Researcher: The target is an acyl carrier protein from Dysgonomonas, possibly a single domain of it.
Target sequence: MENKIEDLKRFILDRLCKEEFDIDFSFNVGIEKDLGFYGDEAAELIYYYGKKFEVDTSSFNFKIYFTPEEIIIYLLRKILPCLNPKKKELTIGDLVAGIKAGRLDEEVINASKEIESI
Starting binder: SEEERDERQLELFAEAIKGLSREFLIALLFEALIFLRNVVRRIIFLAEALRASDDDDEVRKAERMLRRKRRQKRVAMKYIAVIEAEIARKS

Modelled complex:
Amino acid sequence: MENKIEDLKRFILDRLCKEEFDIDFSFNVGIEKDLGFYGDEAAELIYYYGKKFEVDTSSFNFKIYFTPEEIIIYLLRKILPCLNPKKKELTIGDLVAGIKAGRLDEEVINASKEIESI
Amino acid sequence: SEEERDERQLELFAEAIKGLSREFLIALLFEALIFLRNVVRRIIFLAEALRASDDDDEVRKAERMLRRKRRQKRVAMKYIAVIEAEIARKS
């Protein structure tokens, strides 16, 4: 497990833009909030994460975790905060939980959030 | 068509921002520039990956994504222009 966590951190670091190299990787780091993955790059990250770590992502509800890569949606959410659906946050800890469970879905993520409640 | 939808959305956006203060429009411009910077960085990365790759499958994937990113860049530049024009109108 410890080797898989280091492999996960390396996997994510390899996909970051160079200007974000100095981000600390703790379990509460948000994939979109803190690392800036959204839209197409987030979809690619989840797809290749599932392949590399043998995680079933077929039931992952992408739309509640990640902003679409469309500038009108991006800007409208800044203009009218009430148009922001309440998104859930996906973290490095949640991806680690997915590796442990072999799947990434709402059951796994909710369980991960409860463990981290302290 | 996709282009016709993009133009309708741009027109709606242009009308929606007319009620915003100059200060808010400047903040909105900053957000649009951040979005554009991220798209441009991805274009540069994909263009370099295409030059380095000799794998047909990797080349086709990168070309598809590059076309998508170039479209996203063009659209973002139009939004930036609309925001800039409104800022100028508000003296």
Structures and binding effects alike are computed, read from how a structure prediction model scores the interface, and none is measured.

Researcher: The first round has one mutation, F to Q at position 45, in the binder's helix 2. Is it predicted to make the binder stickier toward the target?

Modeller: Yes, predicted stickier. F45 has no steady contact with the target, and Q45 only brushes the target's C17 and E41. Contacts that light don't explain the gain. Perhaps a polar side chain simply suits this spot better than a greasy one. Q45 joins the reference.

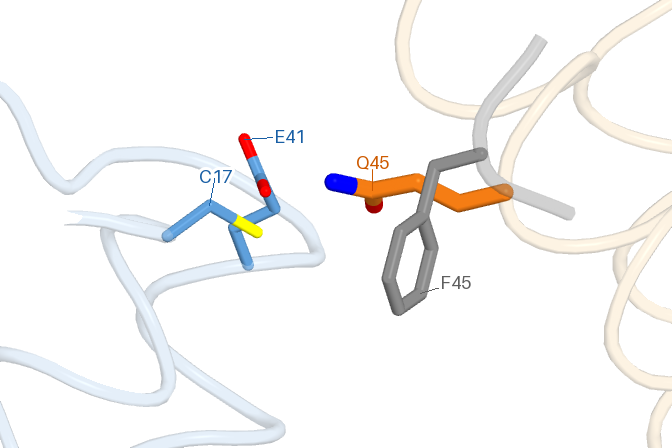
F to Q at position 45, with the old side chain in gray, the new one in orange and the target's C17 and E41 in blue. These views use one predicted model apiece and draw its polar contacts as dashes; some don't hold up in repeat predictions, and the text doesn't count them.

Researcher: Next come two mutations together: I to R at position 17 in helix 1, and E to G at position 31 in helix 2. Is the predicted result a stronger or a weaker binder?

Modeller: Much weaker, by prediction. E31 hydrogen-bonds to the target's Y74 and packs against its K78. G31 has no side chain to do either, which probably hurts. I17 lightly touches the target's I79, and R17 finds no steady partner. The binder also shifts, and L20 loses its packing on I79. The two mutations can't be judged separately. Both are dropped.

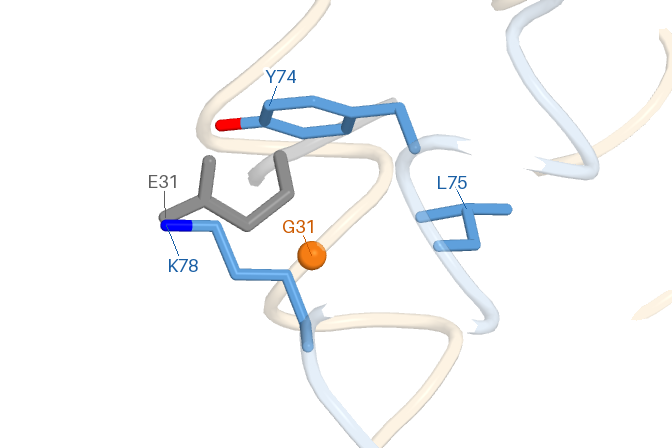
E to G at position 31, with the target's Y74, L75 and K78.

Researcher: This round has three: F to N at position 35 in helix 2, then K to S at 61 and Q to K at 72, both in helix 3. Does this variant hold on to the target more tightly in the model?

Modeller: Seemingly not; its predicted grip loosens. F35 packs across the target's Y38, E69, E70, I71 and Y74, while N35 keeps only a hydrogen bond to Y38. A small polar side chain probably can't replace that broad greasy contact. K72 does gain salt bridges with the target's E41 and E69, and S61 loses a light touch on Y47 and Y48. The pose moves too, so the blame stays shared. The reference is unchanged.

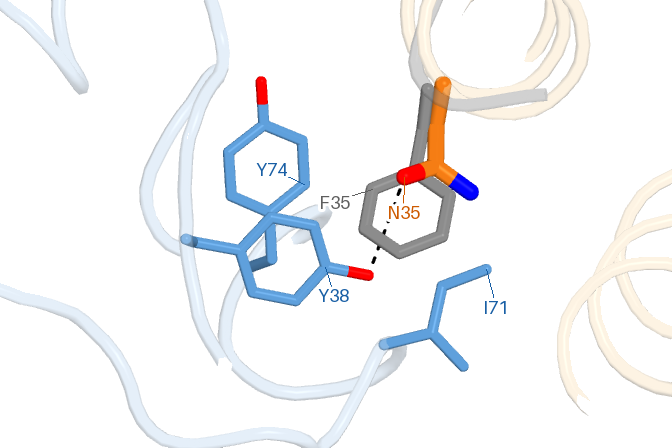
F to N at position 35, with the old binder laid onto the new pose and the target's Y38, I71 and Y74 shown.

Researcher: Now a single mutation, K to R at position 69 in helix 3. Does it confer improved recognition of the target?

Modeller: No, predicted recognition worsens sharply. K69 forms salt bridges with the target's D40 and E69, whereas R69 pairs with E44 instead. Both side chains are positive, so charge alone can't account for the drop; the lost partners may matter. K69 stays.

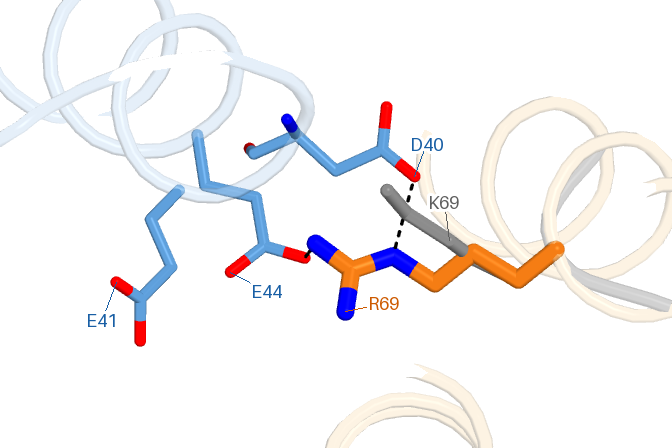
K to R at position 69, with the old binder laid onto the new pose and the target's D40, E41 and E44 shown.

Researcher: Three mutations again: L to V at position 28 and F to Y at 35, both in helix 2, and Y to E at 79 in helix 3. Is this variant predicted to bind the target less or more avidly than the reference?

Modeller: Far less avidly, by prediction. The model finds no placement it trusts, so the new contacts can't be read. In the reference, L28 packs on the target's L75 and I79, F35 covers the patch around I71 and Y74, and Y79 rests on I71, I72 and L75. A negative charge at 79, facing those greasy residues, is a plausible culprit, but the round can't isolate it. All three are dropped.

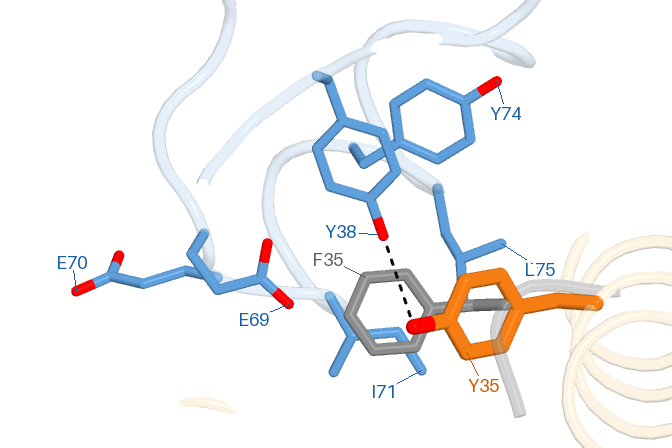
F to Y at position 35, with the target's Y38, E69, E70, I71, Y74 and L75.

Researcher: Consider I to D at position 17 in helix 1, A to H at 32 in helix 2 and K to G at 69 in helix 3. Is the trio predicted to make the binder stickier?

Modeller: No, predicted much less sticky. Again the model gives no trustworthy placement. What is at stake is I17's light touch on the target's I79, A32's packing on L75, and K69's salt bridges with D40 and E69. G69 can't carry that positive charge, which may contribute, though the three aren't separable. The reference stands.

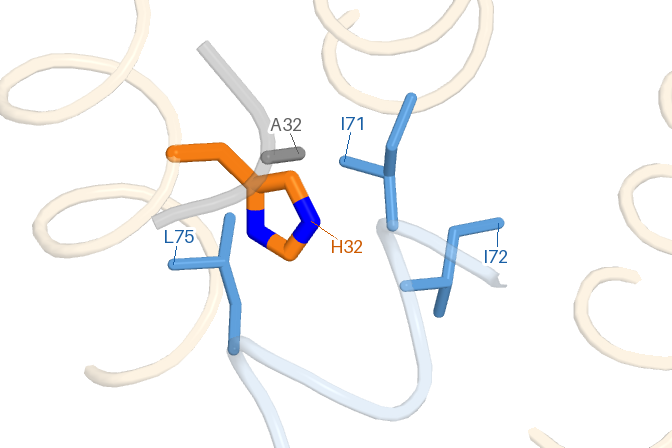
A to H at position 32, with the target's I71, I72 and L75.

Researcher: One mutation: R to F at position 42, in helix 2. Stronger or weaker, according to the model?

Modeller: Weaker, by prediction. R42 makes a salt bridge with the target's E44. F42 packs on D40 and E44 instead, and nearby R68 loses its packing on D40. The likely reason is that a greasy side chain can neither pair with an acid nor hydrogen-bond. R42 stays.

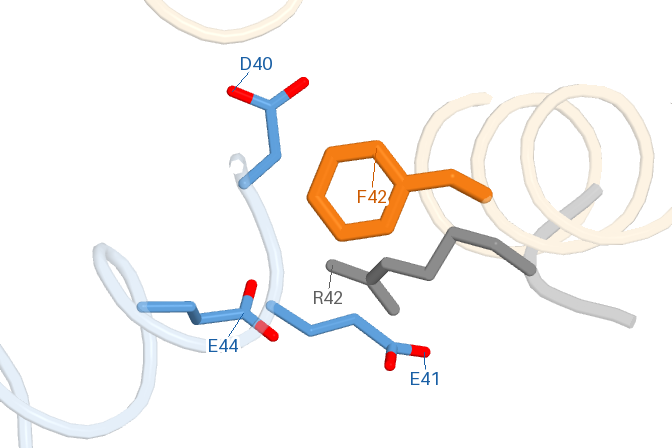
R to F at position 42, with the target's D40, E41 and E44.

Researcher: Two mutations in helix 3: E to W at position 58 and Q to H at 72. Does this variant hold on more tightly in the model?

Modeller: Seemingly yes; the predicted grip tightens. E58 has no steady contact, while W58 packs on the target's C17. Q72 hydrogen-bonds to the backbone of E69; H72 hydrogen-bonds to E69 and packs on it. The large aromatic at 58 probably adds useful surface, but the mutations arrive together and the pose shifts, so neither earns the credit alone. W58 and H72 both join the reference.

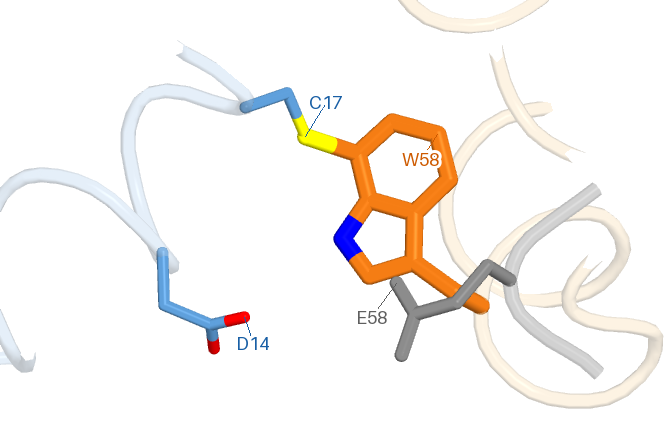
E to W at position 58, with the old binder laid onto the new pose and the target's D14 and C17 shown.

Researcher: K to R at position 69 comes up again, now on the updated reference. Does it improve predicted recognition?

Modeller: No; predicted recognition is essentially unaffected. In this pose K69 contacts the target's Y38 and forms a salt bridge with E69. R69 keeps both and adds a salt bridge with E41. Keeping the charge and its partners probably explains the tolerance, in contrast with the earlier round, where the partners changed. The same mutation can fare differently in a different setting. K69 is retained.

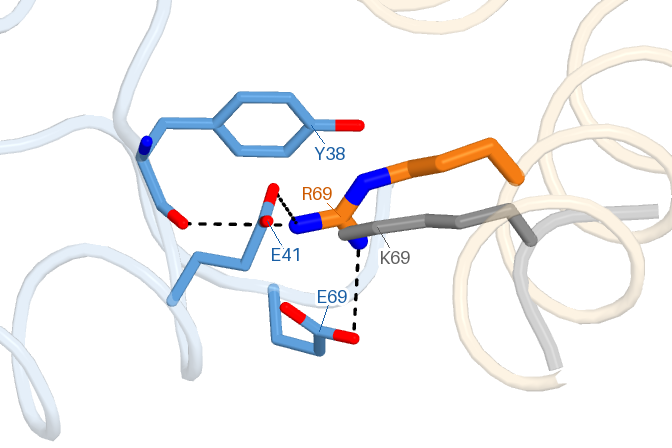
K to R at position 69, with the target's Y38, E41 and E69.

Researcher: A single mutation, N to M at position 38 in helix 2. Less or more avid than the reference, by prediction?

Modeller: More avid, by prediction. N38 only grazes the target's E32 and Y38, while M38 packs on both and on T67. A longer, greasier side chain probably covers more of this patch. Binder residue R41 also gains contact with the target's D34. With no other mutation in the round, the predicted gain belongs to M38, which joins the reference.

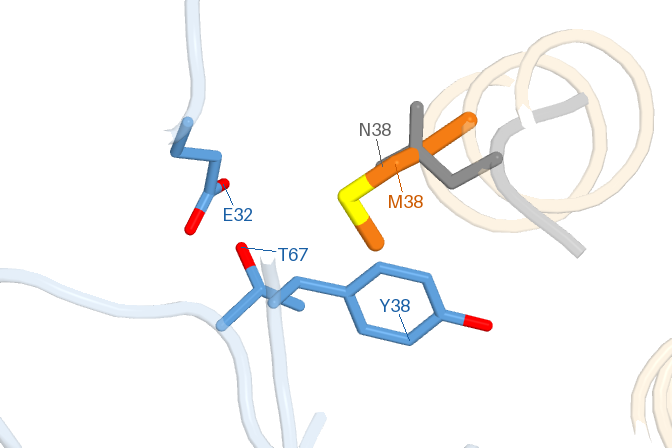
N to M at position 38, with the target's E32, Y38 and T67.

Researcher: Then I to F at position 34 and M to K at 38, both in helix 2, with R to N at 68 in helix 3. Is the set predicted to be stickier?

Modeller: No, predicted less sticky. K38 gains a salt bridge with the target's E32 but stops packing on Y38 and sits near K87, another positive charge. N68 swaps a salt bridge with E69 for a hydrogen bond. F34 lightly touches Y74, just as I34 does. Losing greasy contact at 38 may weigh most, though the round can't prove it. None is kept.

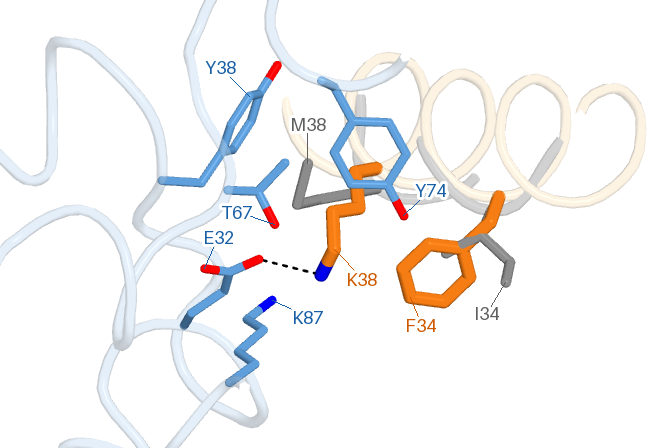
M to K at position 38 and I to F at position 34, with the target's E32, Y38, T67, Y74 and K87.

Researcher: Three more: Q to D at position 9 in helix 1, with F to Y at 35 and R to N at 42 in helix 2. Does the model call this a stronger or a weaker binder?

Modeller: Stronger, by prediction. Y35 keeps F35's packing on the target's T67, E70, I71 and Y74, and adds a hydrogen bond to the backbone of E69. N42 gives up a salt bridge with E41 but hydrogen-bonds to the backbone of G36 and packs on G36 and Y38. D9 still packs on I72, as Q9 does. Tyrosine's mix of aromatic ring and polar group probably suits position 35, but the gain belongs to the trio. All three join the reference.

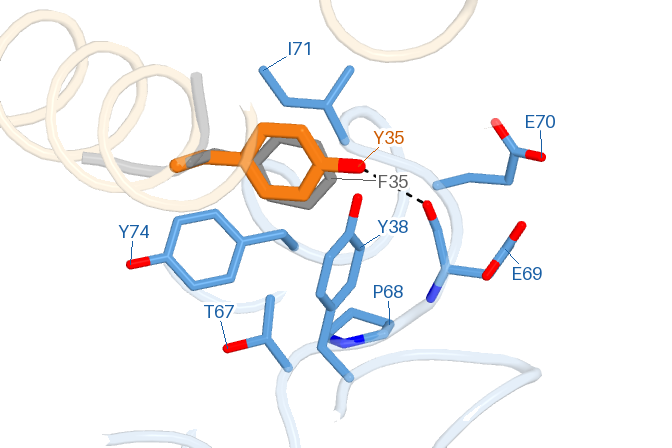
F to Y at position 35, with the target's Y38, T67, P68, E69, E70, I71 and Y74.

Researcher: In helix 3, A to L at position 62, M to K at 65 and V to A at 82. Does the predicted grip tighten?

Modeller: Seemingly not; the predicted grip loosens. M65 packs on the target's E41. K65 reaches E44 with a salt bridge but lies near R15, and that repulsion between positive charges may cost something. L62 loses a faint touch on C17, and position 82 has no steady contact either way. Elsewhere, N42 loses its contacts with G36. The causes stay tangled, and the reference is unchanged.

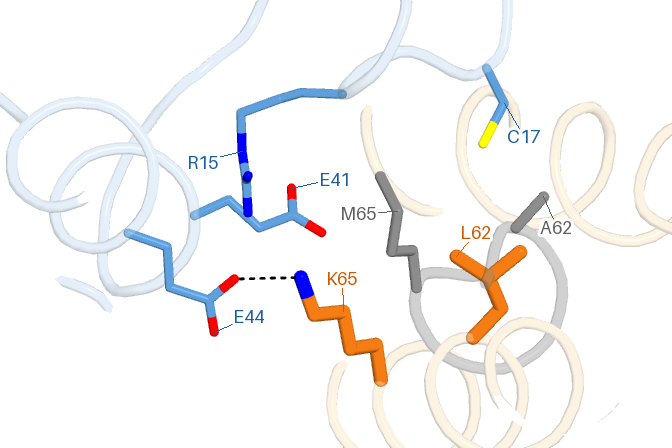
M to K at position 65 and A to L at position 62, with the target's R15, C17, E41 and E44.

Researcher: D to K at position 55, in the loop before helix 3. Is recognition predicted to improve?

Modeller: No; predicted recognition is about the same. D55 has no steady contact, and K55 only skims the target's E19. Opposite charges could attract here, but so slight a touch probably adds little. D55 stays.

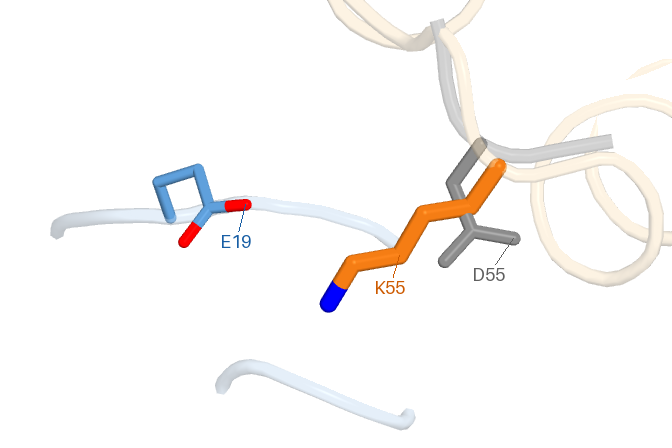
D to K at position 55, with the target's E19.

Researcher: F to L at position 13 in helix 1, with M to N at 38 and A to M at 49 in helix 2. Less or more avid than the reference, in the model?

Modeller: Far less avid, by prediction. F13 packs on the target's L75, while L13 packs on I72 instead. N38 loses the packing on E32, Y38 and T67 altogether. M49 gains packing on K18, yet W58 loses a hydrogen bond to D14. The loss of greasy contact at 38 fits its earlier gain, but the size of this drop can't be pinned on one mutation. All three are dropped.

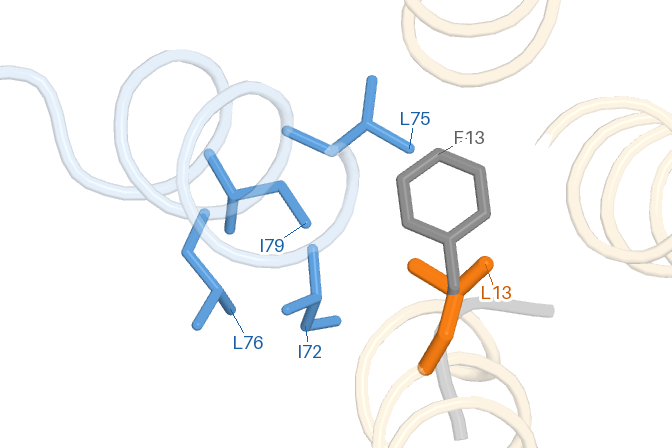
F to L at position 13, with the target's I72, L75, L76 and I79.

Researcher: E to D at position 31, in helix 2. Is it predicted to make the binder stickier?

Modeller: No, predicted stickiness is about unchanged. E31 hydrogen-bonds to the target's Y74 and forms a salt bridge with K78. D31 packs on both residues, and its backbone hydrogen-bonds to Y74, though the salt bridge is gone. Retaining a negative charge near K78 may be why little is lost. E31 remains.

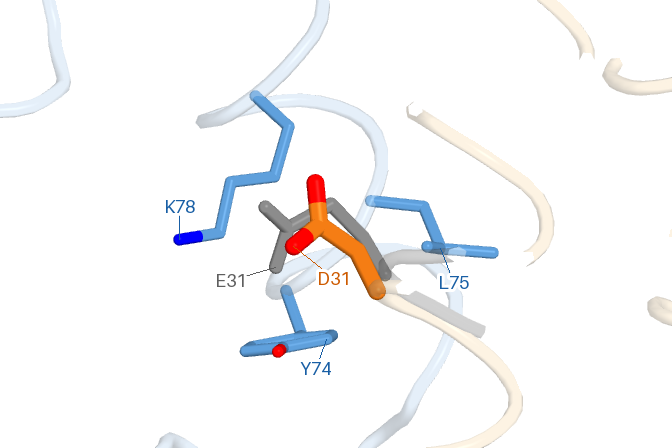
E to D at position 31, with the target's Y74, L75 and K78.

Researcher: Which design is the overall best, then?

Modeller: The reference that gained D9, Y35 and N42, which also carries M38, Q45, W58 and H72. It is predicted to bind far better than the starting binder.
Final binder: SEEERDERDLELFAEAIKGLSREFLIALLFEALIYLRMVVRNIIQLAEALRASDDDDWVRKAERMLRRKRRHKRVAMKYIAVIEAEIARKS

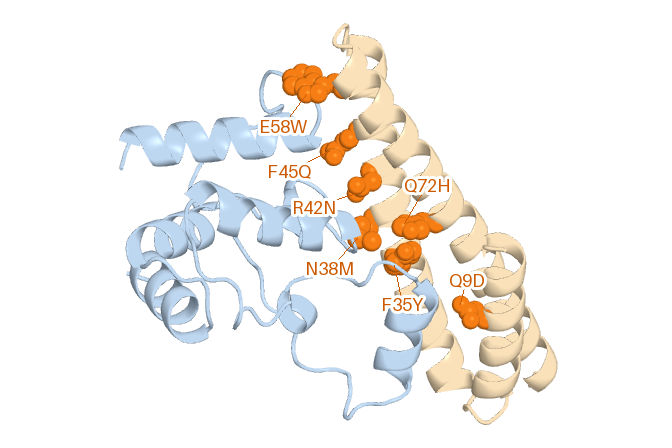
The whole final complex, with the target in pale blue, the binder in pale orange and the side chains that differ from the start as orange spheres.

Researcher: What does this target want from a binder?

Modeller: The predictions favor a greasy core flanked by charge and hydrogen bonds. F13, L20, F24, L28, A32 and Y79 line up against the target's I71, I72, L75 and I79. Every round that altered 13, 28, 32 or 79 scored far worse, though always with other mutations alongside.

Position 35 favors a broad aromatic: F and Y both serve, while N appears in a losing set. Position 38 has the clearest lesson, since M beats N on its own, and the sets bringing in K or N there lose. Position 58 seems to welcome W and position 72 H, but they were only tested as a pair.

The target's acids, E41, E69 and E70, favor positive side chains at 68, 69 and 71. At 69, K is the safer choice, because R is harmful in one setting and neutral in another. Position 31 favors an acid near K78, either E or D. Position 42 favors a side chain that can pair or hydrogen-bond, as R and N do, over F.

The things to avoid are charge facing the greasy core, loss of the side chain at 31, and extra positive charge near the target's R15 or K87; most of these rest on combined mutations, so they are cautions rather than rules. Whether any of these designs really binds remains unknown.